# Substitutions at the interface of a minibinder for a DUF4325 domain-containing protein

## The starting design

The target was a DUF4325 domain-containing protein from Burkholderiales, and the binder was an 83-residue minibinder. The complexes were generated by a model and the effects on binding predicted by scoring those interfaces; nothing here was measured.

Target sequence: MSKMIKIATDFSEAPAGRFYDDGPFPGAKFRDEILVPAIREYESVLIDLDGTAGYGSSFLEEAFGGAVRLMKLSVAAASAAIKFKSSDESLVMEIQTYIRDAAAS

Starting design: RRRRYTYAEAVEIARDIVSELDPDDVDDVIYEAAYEAGFDPEDPEISPDQLELILVLIGLFLREYITEEKLQEFARRFREFLR

Folding the sequences together gives this model.
């Protein structure tokens, strides 16, 4: 069973920052309230990245790298659990780098 | 380097990134985004993560005036700068 999450509509059009003190929609908040619960409940999660005003590296690394660290996912487990839909391939490649780095730690 | 920035430095960084893509009145957009981010001009330091919020909010305000392609290019530029 899979779930689709569109960040722009399900979370924020302007996600930014790493931790809760960085603003109203930081990566840690997305990780804790949306992403990790969805990974625990569904076999896979499709993340639609389109529709926001863009992303900063702190948001992406804490949201996705942070989820991998919290759940102690291997690269293989993260790839199975988290899929991406995006009009920007470079964005997906950057997120995959954060996931890979988080899994290796 | 993950150093902190003065308010004046943060504004100049935002202006420099925005001015490569934008029309003449970007200064008002920058100050409005900083205000919406809750940034206090009396605070001597802005973290890189606070600057990230300001830059994303600038993108949100510019969205009505530029193409989606240019908005995403702006986002890629600030992401690279702050990485």
């Amino acid at each position: 069973m899979s779930k689709m999450i569109k960040i722009a509509t399900d979370f924020s059009e302007a996600p930014a920052g790493r931790f809760y003190d960085d603003g109203p929609f930081p990566g840690a908040k997305f990780r804790d309230e949306i992403l990790v619960p969805a990974i625990r409940e569904y076999e896979s999660v499709l993340i639609d990245l389109d529709g926001t005003a863009g992303y900063g590296s702190s948001f992406l690394e804490e949201a996705f790298g942070g989820a991998v660290r919290l759940m102690k996912l291997s690269v293989a487990a993260a790839s199975a659990a988290i899929k991406f839909k995006s009009s920007d391939e470079s964005l997906v490649m950057e997120i995959q780098t954060y996931i890979r780095d988080a899994a290796a730690s | 380097r993950r150093r902190r920035y003065t308010y004046a430095e943060a504004v100049e960084i935002a202006r420099d990134i925005v001015s490569e893509l934008d029309p003449d009145d970007v200064d008002d957009v920058i100050y409005e985004a900083a205000y919406e981010a809750g940034f206090d001009p009396e605070d001597p330091e802005i973290s890189p993560d606070q600057l990230e919020l300001i830059l994303v909010l600038i993108g949100l305000f510019l969205r009505e005036y530029i193409t989606e392609e240019k908005l995403q290019e702006f986002a890629r530029r600030f992401r690279e700068f702050l990485r």

The starting design met the target mainly through its third and fourth helices. On helix 3, L53, V56 and L60 formed a nonpolar strip against the target's A14, A16 and A53. E52 hydrogen-bonded to the target's backbone at G17, S57, S58 and F59, and R63 paired with the target's acidic E13 while also bonding to the backbone of G51 and T52. D49 hydrogen-bonded to the target's S58 but lay close to D22, which is also acidic. On helix 4, A75 and F78 rested on the target's G54 and Y55, R76 formed a salt bridge with D88, and R79 formed one with E94, as did R83 in the tail. Near the other end of the chain, R2 sat close to the target's R18, a pairing of like charges.

Each mutant below was built on the best design so far and compared with it.

## D40T + P41K + Q72R

The first mutant changed two loop residues, D40 and P41, that had no steady contact with the target, and Q72 on helix 4, which only grazed the target's T52 and G54. It was predicted to bind far better and became the best design so far, so all three substitutions were carried forward. R72 hydrogen-bonded to the target's S87 and lay against D88, where a positive charge probably suits the acidic neighbor. T40 and K41 still touched nothing, and their share in the gain is unknown. Nearby, L71 now rested on the target's A53.

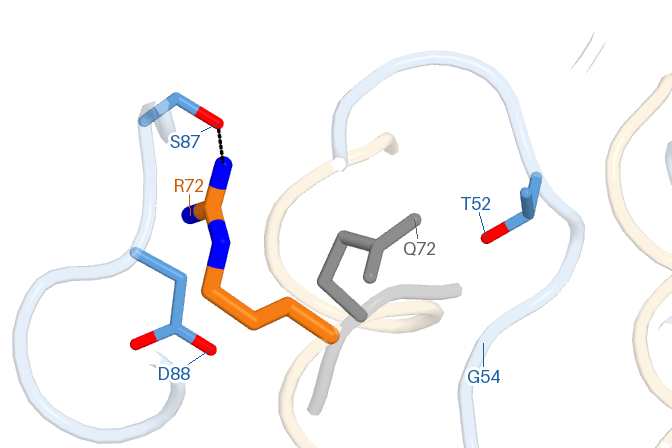
Close-up of Q72R with the target's T52, G54, S87 and D88; the old side chain is gray, the new one orange and the target's residues blue. Here and below, any dashes link polar atoms that lie close in one sampled model; a bond that most other predictions lack is treated as absent in the text.

## D49N + E52Y + V56L

Three helix 3 residues changed together: D49, beside the target's D22 and S58; E52, bonded to the backbone from G17 to F59; and V56, packed against A14 and A16. The mutant was far less likely to bind, by the model, and was set aside. No reliable placement was obtained, so its new contacts cannot be described. One plausible factor is that tyrosine is bulkier than glutamate and lacks its negative charge, but the three substitutions were not separated.

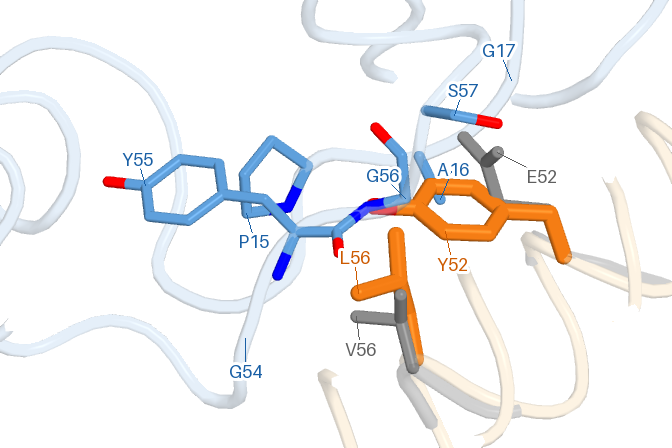
Close-up of E52Y and V56L, laid onto the earlier design's pose, with the target's P15, A16, G17, G54, Y55, G56 and S57.

## S47D + L60Y + L71H

Here S47 had only brushed the target's D22, while L60 and L71 both rested on A53. The mutant ranked worse, though not drastically so, and the best design so far was kept. D47 brought a negative charge close to the target's acidic D22, which may have counted against it. Y60 moved its contacts to E13 and A14, while H71 stayed on A53 and added a hydrogen bond to its backbone. R72 lost its contacts with S87 and D88, so several changes could underlie the result.

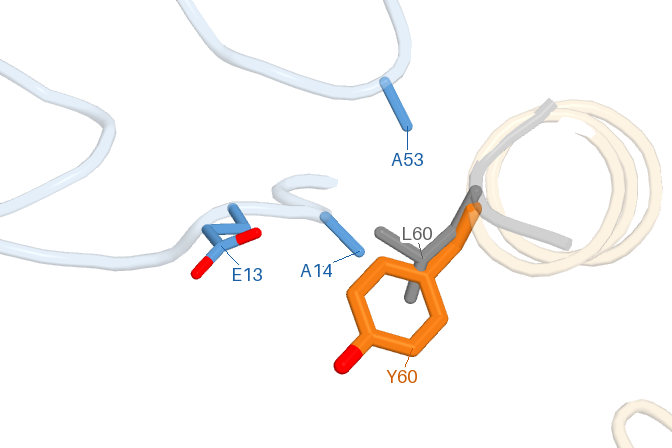
Close-up of L60Y with the target's E13, A14 and A53.

## G38R + R63L + R72G

G38 lay away from the target. R63 formed the salt bridge with the target's E13 and bonded to the backbone of G51, and R72 reached S87 and D88. The mutant was predicted to bind far worse and was not adopted. The model gave no dependable pose. Leucine cannot form a salt bridge with E13, and glycine has no side chain to reach S87 or D88, so the loss of two useful arginines is a reasonable inference, with their separate costs unresolved.

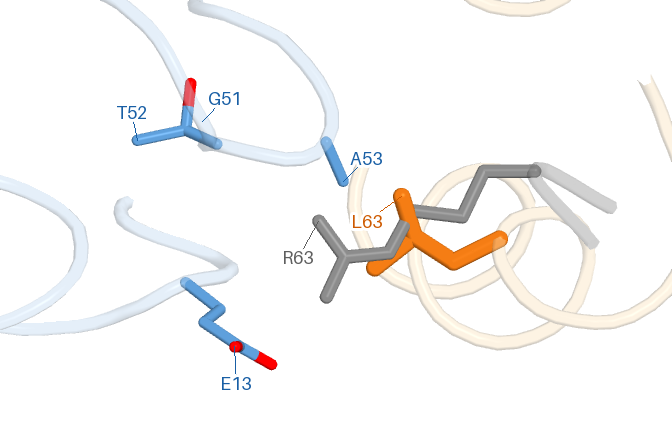
Close-up of R63L with the target's E13, G51, T52 and A53.

## V56L + L60R

Both positions belonged to the nonpolar strip of helix 3: V56 against the target's A14 and A16, L60 against A53. Together the substitutions were predicted to be severely damaging, and the best design so far was unchanged. The placement was too uncertain to read contacts from. Arginine puts a charge where a nonpolar side chain had met an alanine, which probably fits poorly, though V56L may have contributed.

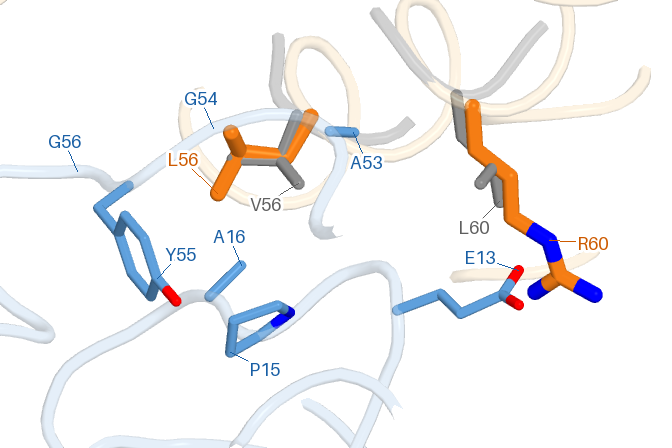
Close-up of V56L and L60R with the target's E13, P15, A16, A53, G54, Y55 and G56.

## S47A + L60F + R79E

S47 grazed the target's D22 and L60 rested on A53. R79 did more: it formed a salt bridge with the target's E94, bonded to the backbone of Y55 and packed on Y55 and G56. This mutant was expected to have greatly reduced affinity and was dropped. No trustworthy pose emerged. Glutamate reverses the charge facing E94, so repulsion is a likely contributor, but the mutant does not isolate it from the other two changes.

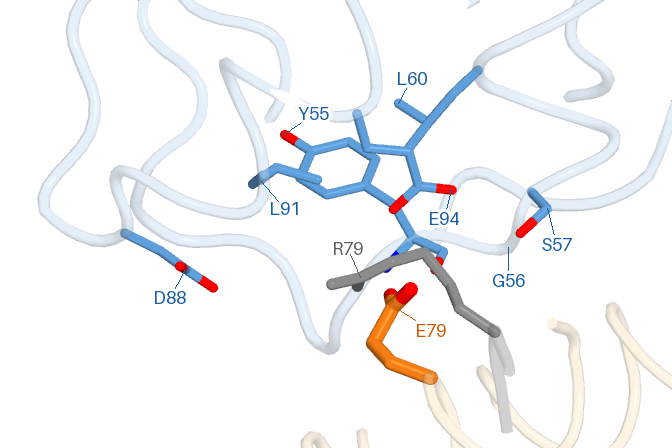
Close-up of R79E with the target's Y55, G56, S57, L60, D88, L91 and E94.

## L57I + A75M + R79Y

L57 barely reached the target's A14, and A75 sat lightly against G54 and Y55. R79 held the same contacts with Y55, G56 and E94 as before. By the model, the combination was much less likely to bind, and it was not carried forward. Its contacts could not be assigned with confidence. Tyrosine is aromatic but lacks arginine's positive charge, so losing the salt bridge to E94 may explain part of the drop; the larger side chain at A75 may also have mattered.

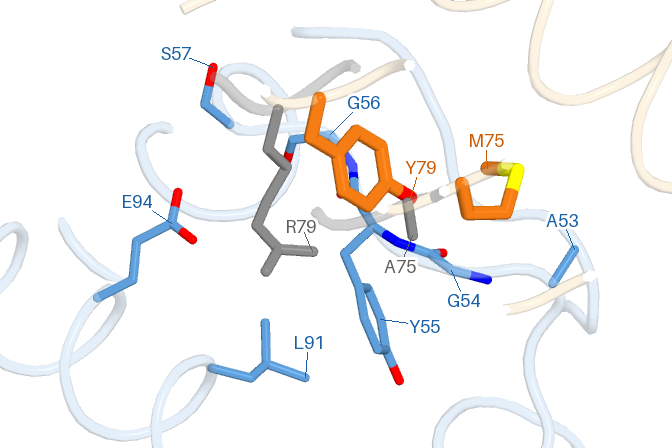
Close-up of R79Y and A75M with the target's A53, G54, Y55, G56, S57, L91 and E94.

## L53R + G59W

L53 packed on the target's A16, and G59, further along helix 3, came just within reach of A53. The mutant ranked far worse, leaving the best design so far in place. The interface was not modelled confidently. Both new side chains are much larger than the old ones, and arginine is also charged, so crowding along this face of the helix is a fair inference. Which substitution cost more remains open.

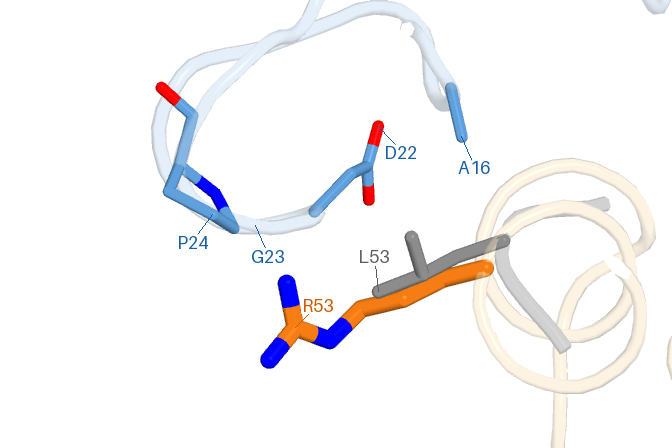
Close-up of L53R with the target's A16, D22, G23 and P24.

## L60M + R79E

This pair changed L60, resting on the target's A53, and R79, with its salt bridge to E94 and contacts at Y55 and G56. It was predicted to weaken binding strongly and was rejected. As no firm pose was available, only the old contacts can be discussed. Methionine is still nonpolar, whereas glutamate places a negative charge near the acidic E94, which makes R79E the more suspect change without proving it.

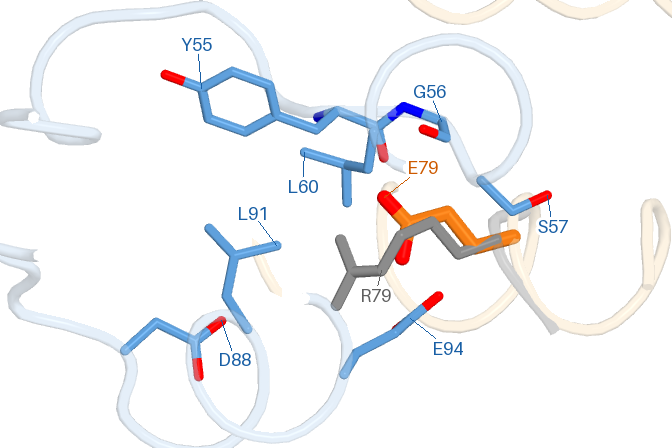
Close-up of R79E, laid onto the earlier design's pose, with the target's Y55, G56, S57, L60, D88, L91 and E94.

## D16E + F74Y

D16 on helix 1 and F74 on helix 4 had no steady contact with the target. The two substitutions were predicted to be tolerated: the mutant ranked about level with the best design so far, which was retained. E16 and Y74 also stayed clear of the target. Small shifts appeared elsewhere, with R79 moving from Y55 toward E94 and F78 leaving G56. A near-neutral result fits two conservative changes made away from the interface.

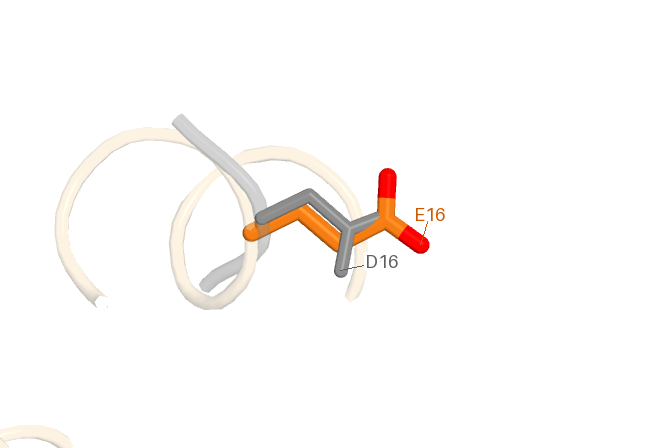
Close-up of D16E, with no target residue close enough to be drawn.

## D49E + E52L

D49 hydrogen-bonded to the target's S58 while sitting close to the like-charged D22, and E52 bonded to the backbone at G17, S57, S58 and F59. The mutant was far less likely to bind, by the model, and was not kept. The new interface could not be resolved reliably. Leucine cannot hydrogen-bond through its side chain, so the backbone contacts of E52 were probably lost; E49 also kept the negative charge near D22.

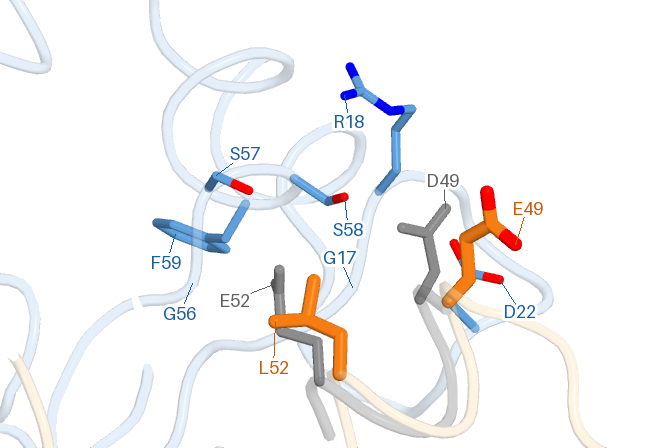
Close-up of E52L and D49E, laid onto the earlier design's pose, with the target's G17, R18, D22, G56, S57, S58 and F59.

## R2D + E52I + R63M

R2 stood near the target's R18, E52 held its set of backbone hydrogen bonds, and R63 paired with E13 and bonded to the backbone of G51. The combination was predicted to be heavily damaging, and the best design so far stood. No confident placement was produced. Isoleucine and methionine are nonpolar, so neither could replace the polar contacts of E52 and R63. That loss is the simplest inference, although R2D was never tested alone.

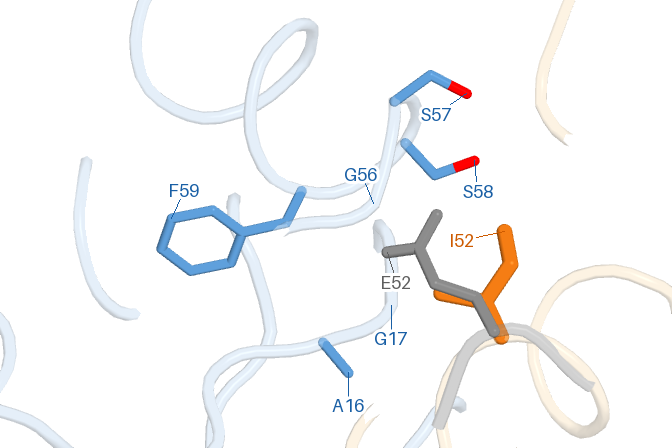
Close-up of E52I, laid onto the earlier design's pose, with the target's A16, G17, G56, S57, S58 and F59.

## S47K + D49H + E52L

S47 brushed the target's D22, D49 contacted D22 and S58, and E52 bonded to the backbone between G17 and F59. This mutant ranked far worse and was left behind. The contacts of the new side chains are unknown, because the pose was not dependable. K47 and H49 both removed any negative charge next to D22, yet the prediction did not improve. The loss of E52's hydrogen bonds is a likely reason, though not an isolated one.

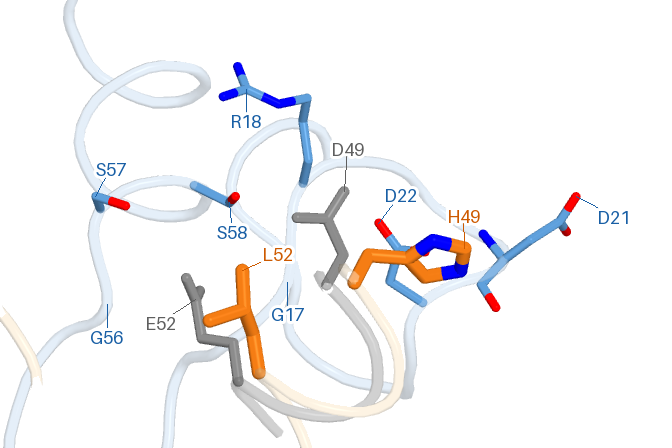
Close-up of E52L and D49H, laid onto the earlier design's pose, with the target's G17, R18, D21, D22, G56, S57 and S58.

## V26F + D49N

V26, in a loop, had no steady contact with the target. D49 again lay beside the target's D22 and hydrogen-bonded to S58. The mutant was predicted to bind better and became the best design so far, with F26 and N49 both carried forward. N49 hydrogen-bonded to D22 as well as S58. Asparagine is neutral and polar, so it probably eased the repulsion from D22 while keeping the hydrogen bonding. F26 still touched nothing on the target, but its contribution was not separated.

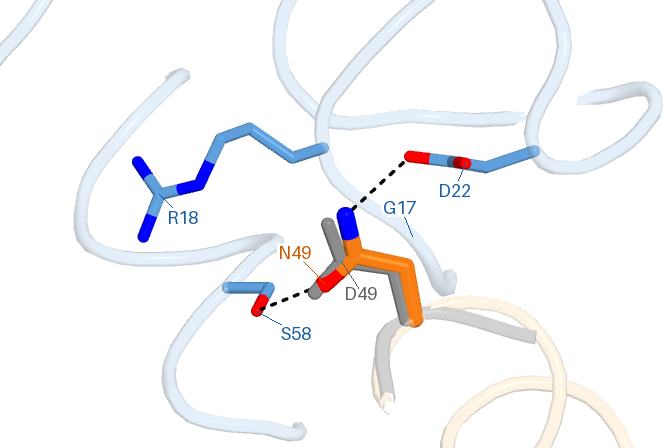
Close-up of D49N with the target's G17, R18, D22 and S58.

## E52D + L60M

E52 bonded to the target's backbone at G17, S57, S58 and F59, and L60 rested on A53. Despite the modest chemical changes, affinity was expected to fall sharply, and neither substitution was retained. This time the pose was clear. D52 kept all the backbone hydrogen bonds and also touched A16 and G17, while M60 reached E13 and A14 as well as A53. F78 lost its packing on Y55, but the contacts do not account for so large a drop.

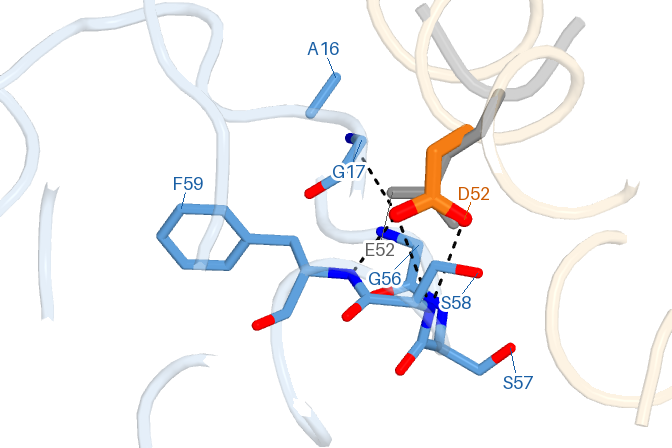
Close-up of E52D with the target's A16, G17, G56, S57, S58 and F59.

## L57M + T67G + L71H

L57 lightly touched the target's A14, T67 lay in a loop away from the target, and L71 had only slight contact with A53. The mutant was predicted to be advantageous and replaced the best design so far, passing on all three substitutions. H71 packed on A53 and hydrogen-bonded to its backbone, an interaction leucine's side chain cannot make, which may explain part of the gain. R79 also formed a salt bridge with D88. M57 still only grazed A14, and G67 touched nothing.

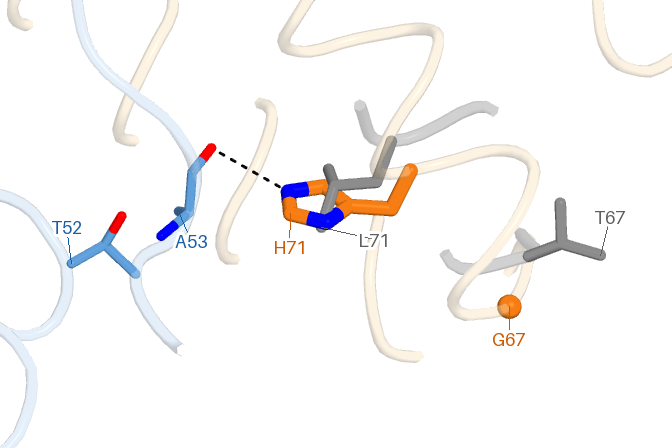
Close-up of L71H and T67G with the target's T52 and A53.

## L21V + I58A + F78A

L21 and I58 had no steady contact with the target, while F78 packed on G54. The mutant was far less likely to bind, by the model, and the best design so far remained. A78 no longer made steady contact with the target, nor did V21 or A58. Alanine is much smaller than phenylalanine, so the lost packing at G54 probably mattered. The trimmed side chains at positions 21 and 58 may have had effects that the contacts do not show.

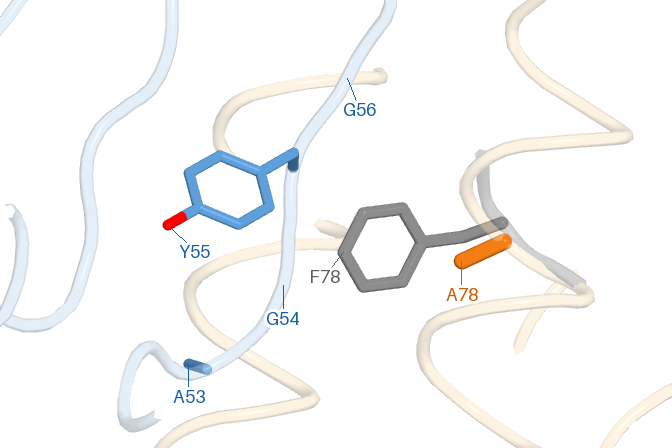
Close-up of F78A with the target's A53, G54, Y55 and G56.

## N49Q + V56A + A75L

N49 hydrogen-bonded to the target's D22 and S58, V56 packed on A14 and A16, and A75 lightly touched A53 and G54. Together these substitutions were predicted to bind far worse, so none was kept. The model did not settle on a reliable pose. All three changed the size of a side chain in or near the interface, and the close fit there may not have accommodated them; the mutant cannot show which one dominated.

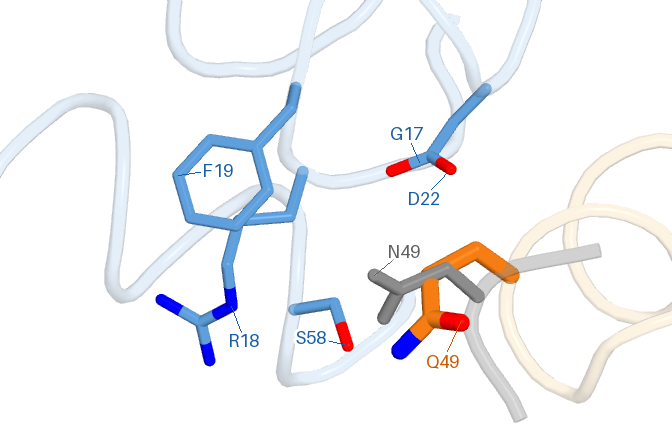
Close-up of N49Q with the target's G17, R18, F19, D22 and S58.

## L53P + R63K + F78M

L53 packed on the target's A16, R63 paired with E13 and bonded to the backbone of G51 and T52, and F78 rested on G54. The mutant ranked far worse and was not adopted. P53 still packed on A16, but K63 made no steady contact and M78 only brushed Y55 and G56. Lysine kept the positive charge without keeping the interaction, so the loss of R63's contacts is a likely factor. Proline, which tends to disrupt helices, may be another.

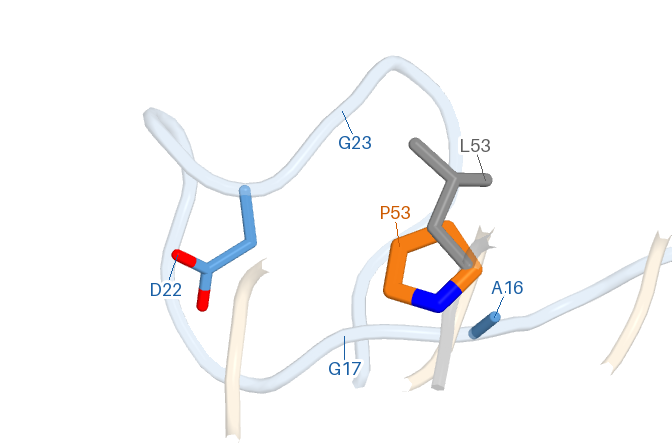
Close-up of L53P with the target's A16, G17, D22 and G23.

## The best design overall

The best design overall was the mutant that introduced L57M + T67G + L71H, on top of D40T + P41K + Q72R and V26F + D49N. It was predicted to bind far better than the starting design.

Final design: RRRRYTYAEAVEIARDIVSELDPDDFDDVIYEAAYEAGFTKEDPEISPNQLELILVMIGLFLREYIGEEKHREFARRFREFLR

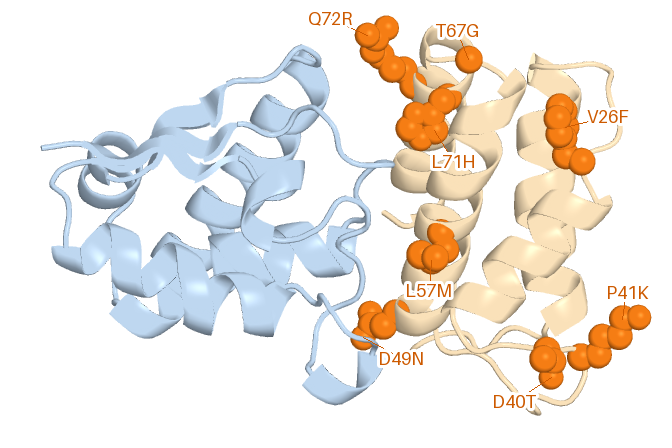
The whole final complex, with the target in pale blue, the binder in pale orange and the side chains that differ from the start shown as orange spheres.

## What this target wants from a binder

The predictions favored a helix 3 that combined a nonpolar strip with polar anchors. L53, V56 and L60 faced the target's small residues A14, A16 and A53. Every mutant that altered one of them ranked worse, whether the new side chain was charged, larger, smaller or merely different, though always alongside other changes. Keeping all three is the cautious choice.

E52 suited the exposed backbone from G17 to F59. Mutants with tyrosine, leucine or isoleucine there all ranked far worse, and so did the one with aspartate, even though it kept the hydrogen bonds. R63 suited E13 and the backbone near G51; leucine, methionine and lysine each appeared only in mutants that ranked far worse. Beside D22, a neutral, polar asparagine at position 49 was favored in the final design, but it did not rescue the mutant that also carried E52Y and V56L.

On helix 4, the predictions favored arginine at position 79, near the acidic D88 and E94; glutamate and tyrosine there came only with large predicted losses. R72 offered a further positive charge near D88, and F78 an aromatic surface for the G54 region. H71 could bond to the backbone of A53, yet it appeared in one mutant that ranked better and one that ranked worse, so its value depended on its companions or remains uncertain.

What to avoid follows from the same pattern: negative charge facing D22, D88 or E94, nonpolar replacements for E52 or R63, and bulky additions where helix 3 lies close to the target. Most of these substitutions were tested in combination, so they are best read as predicted tendencies and not as separate, proven effects.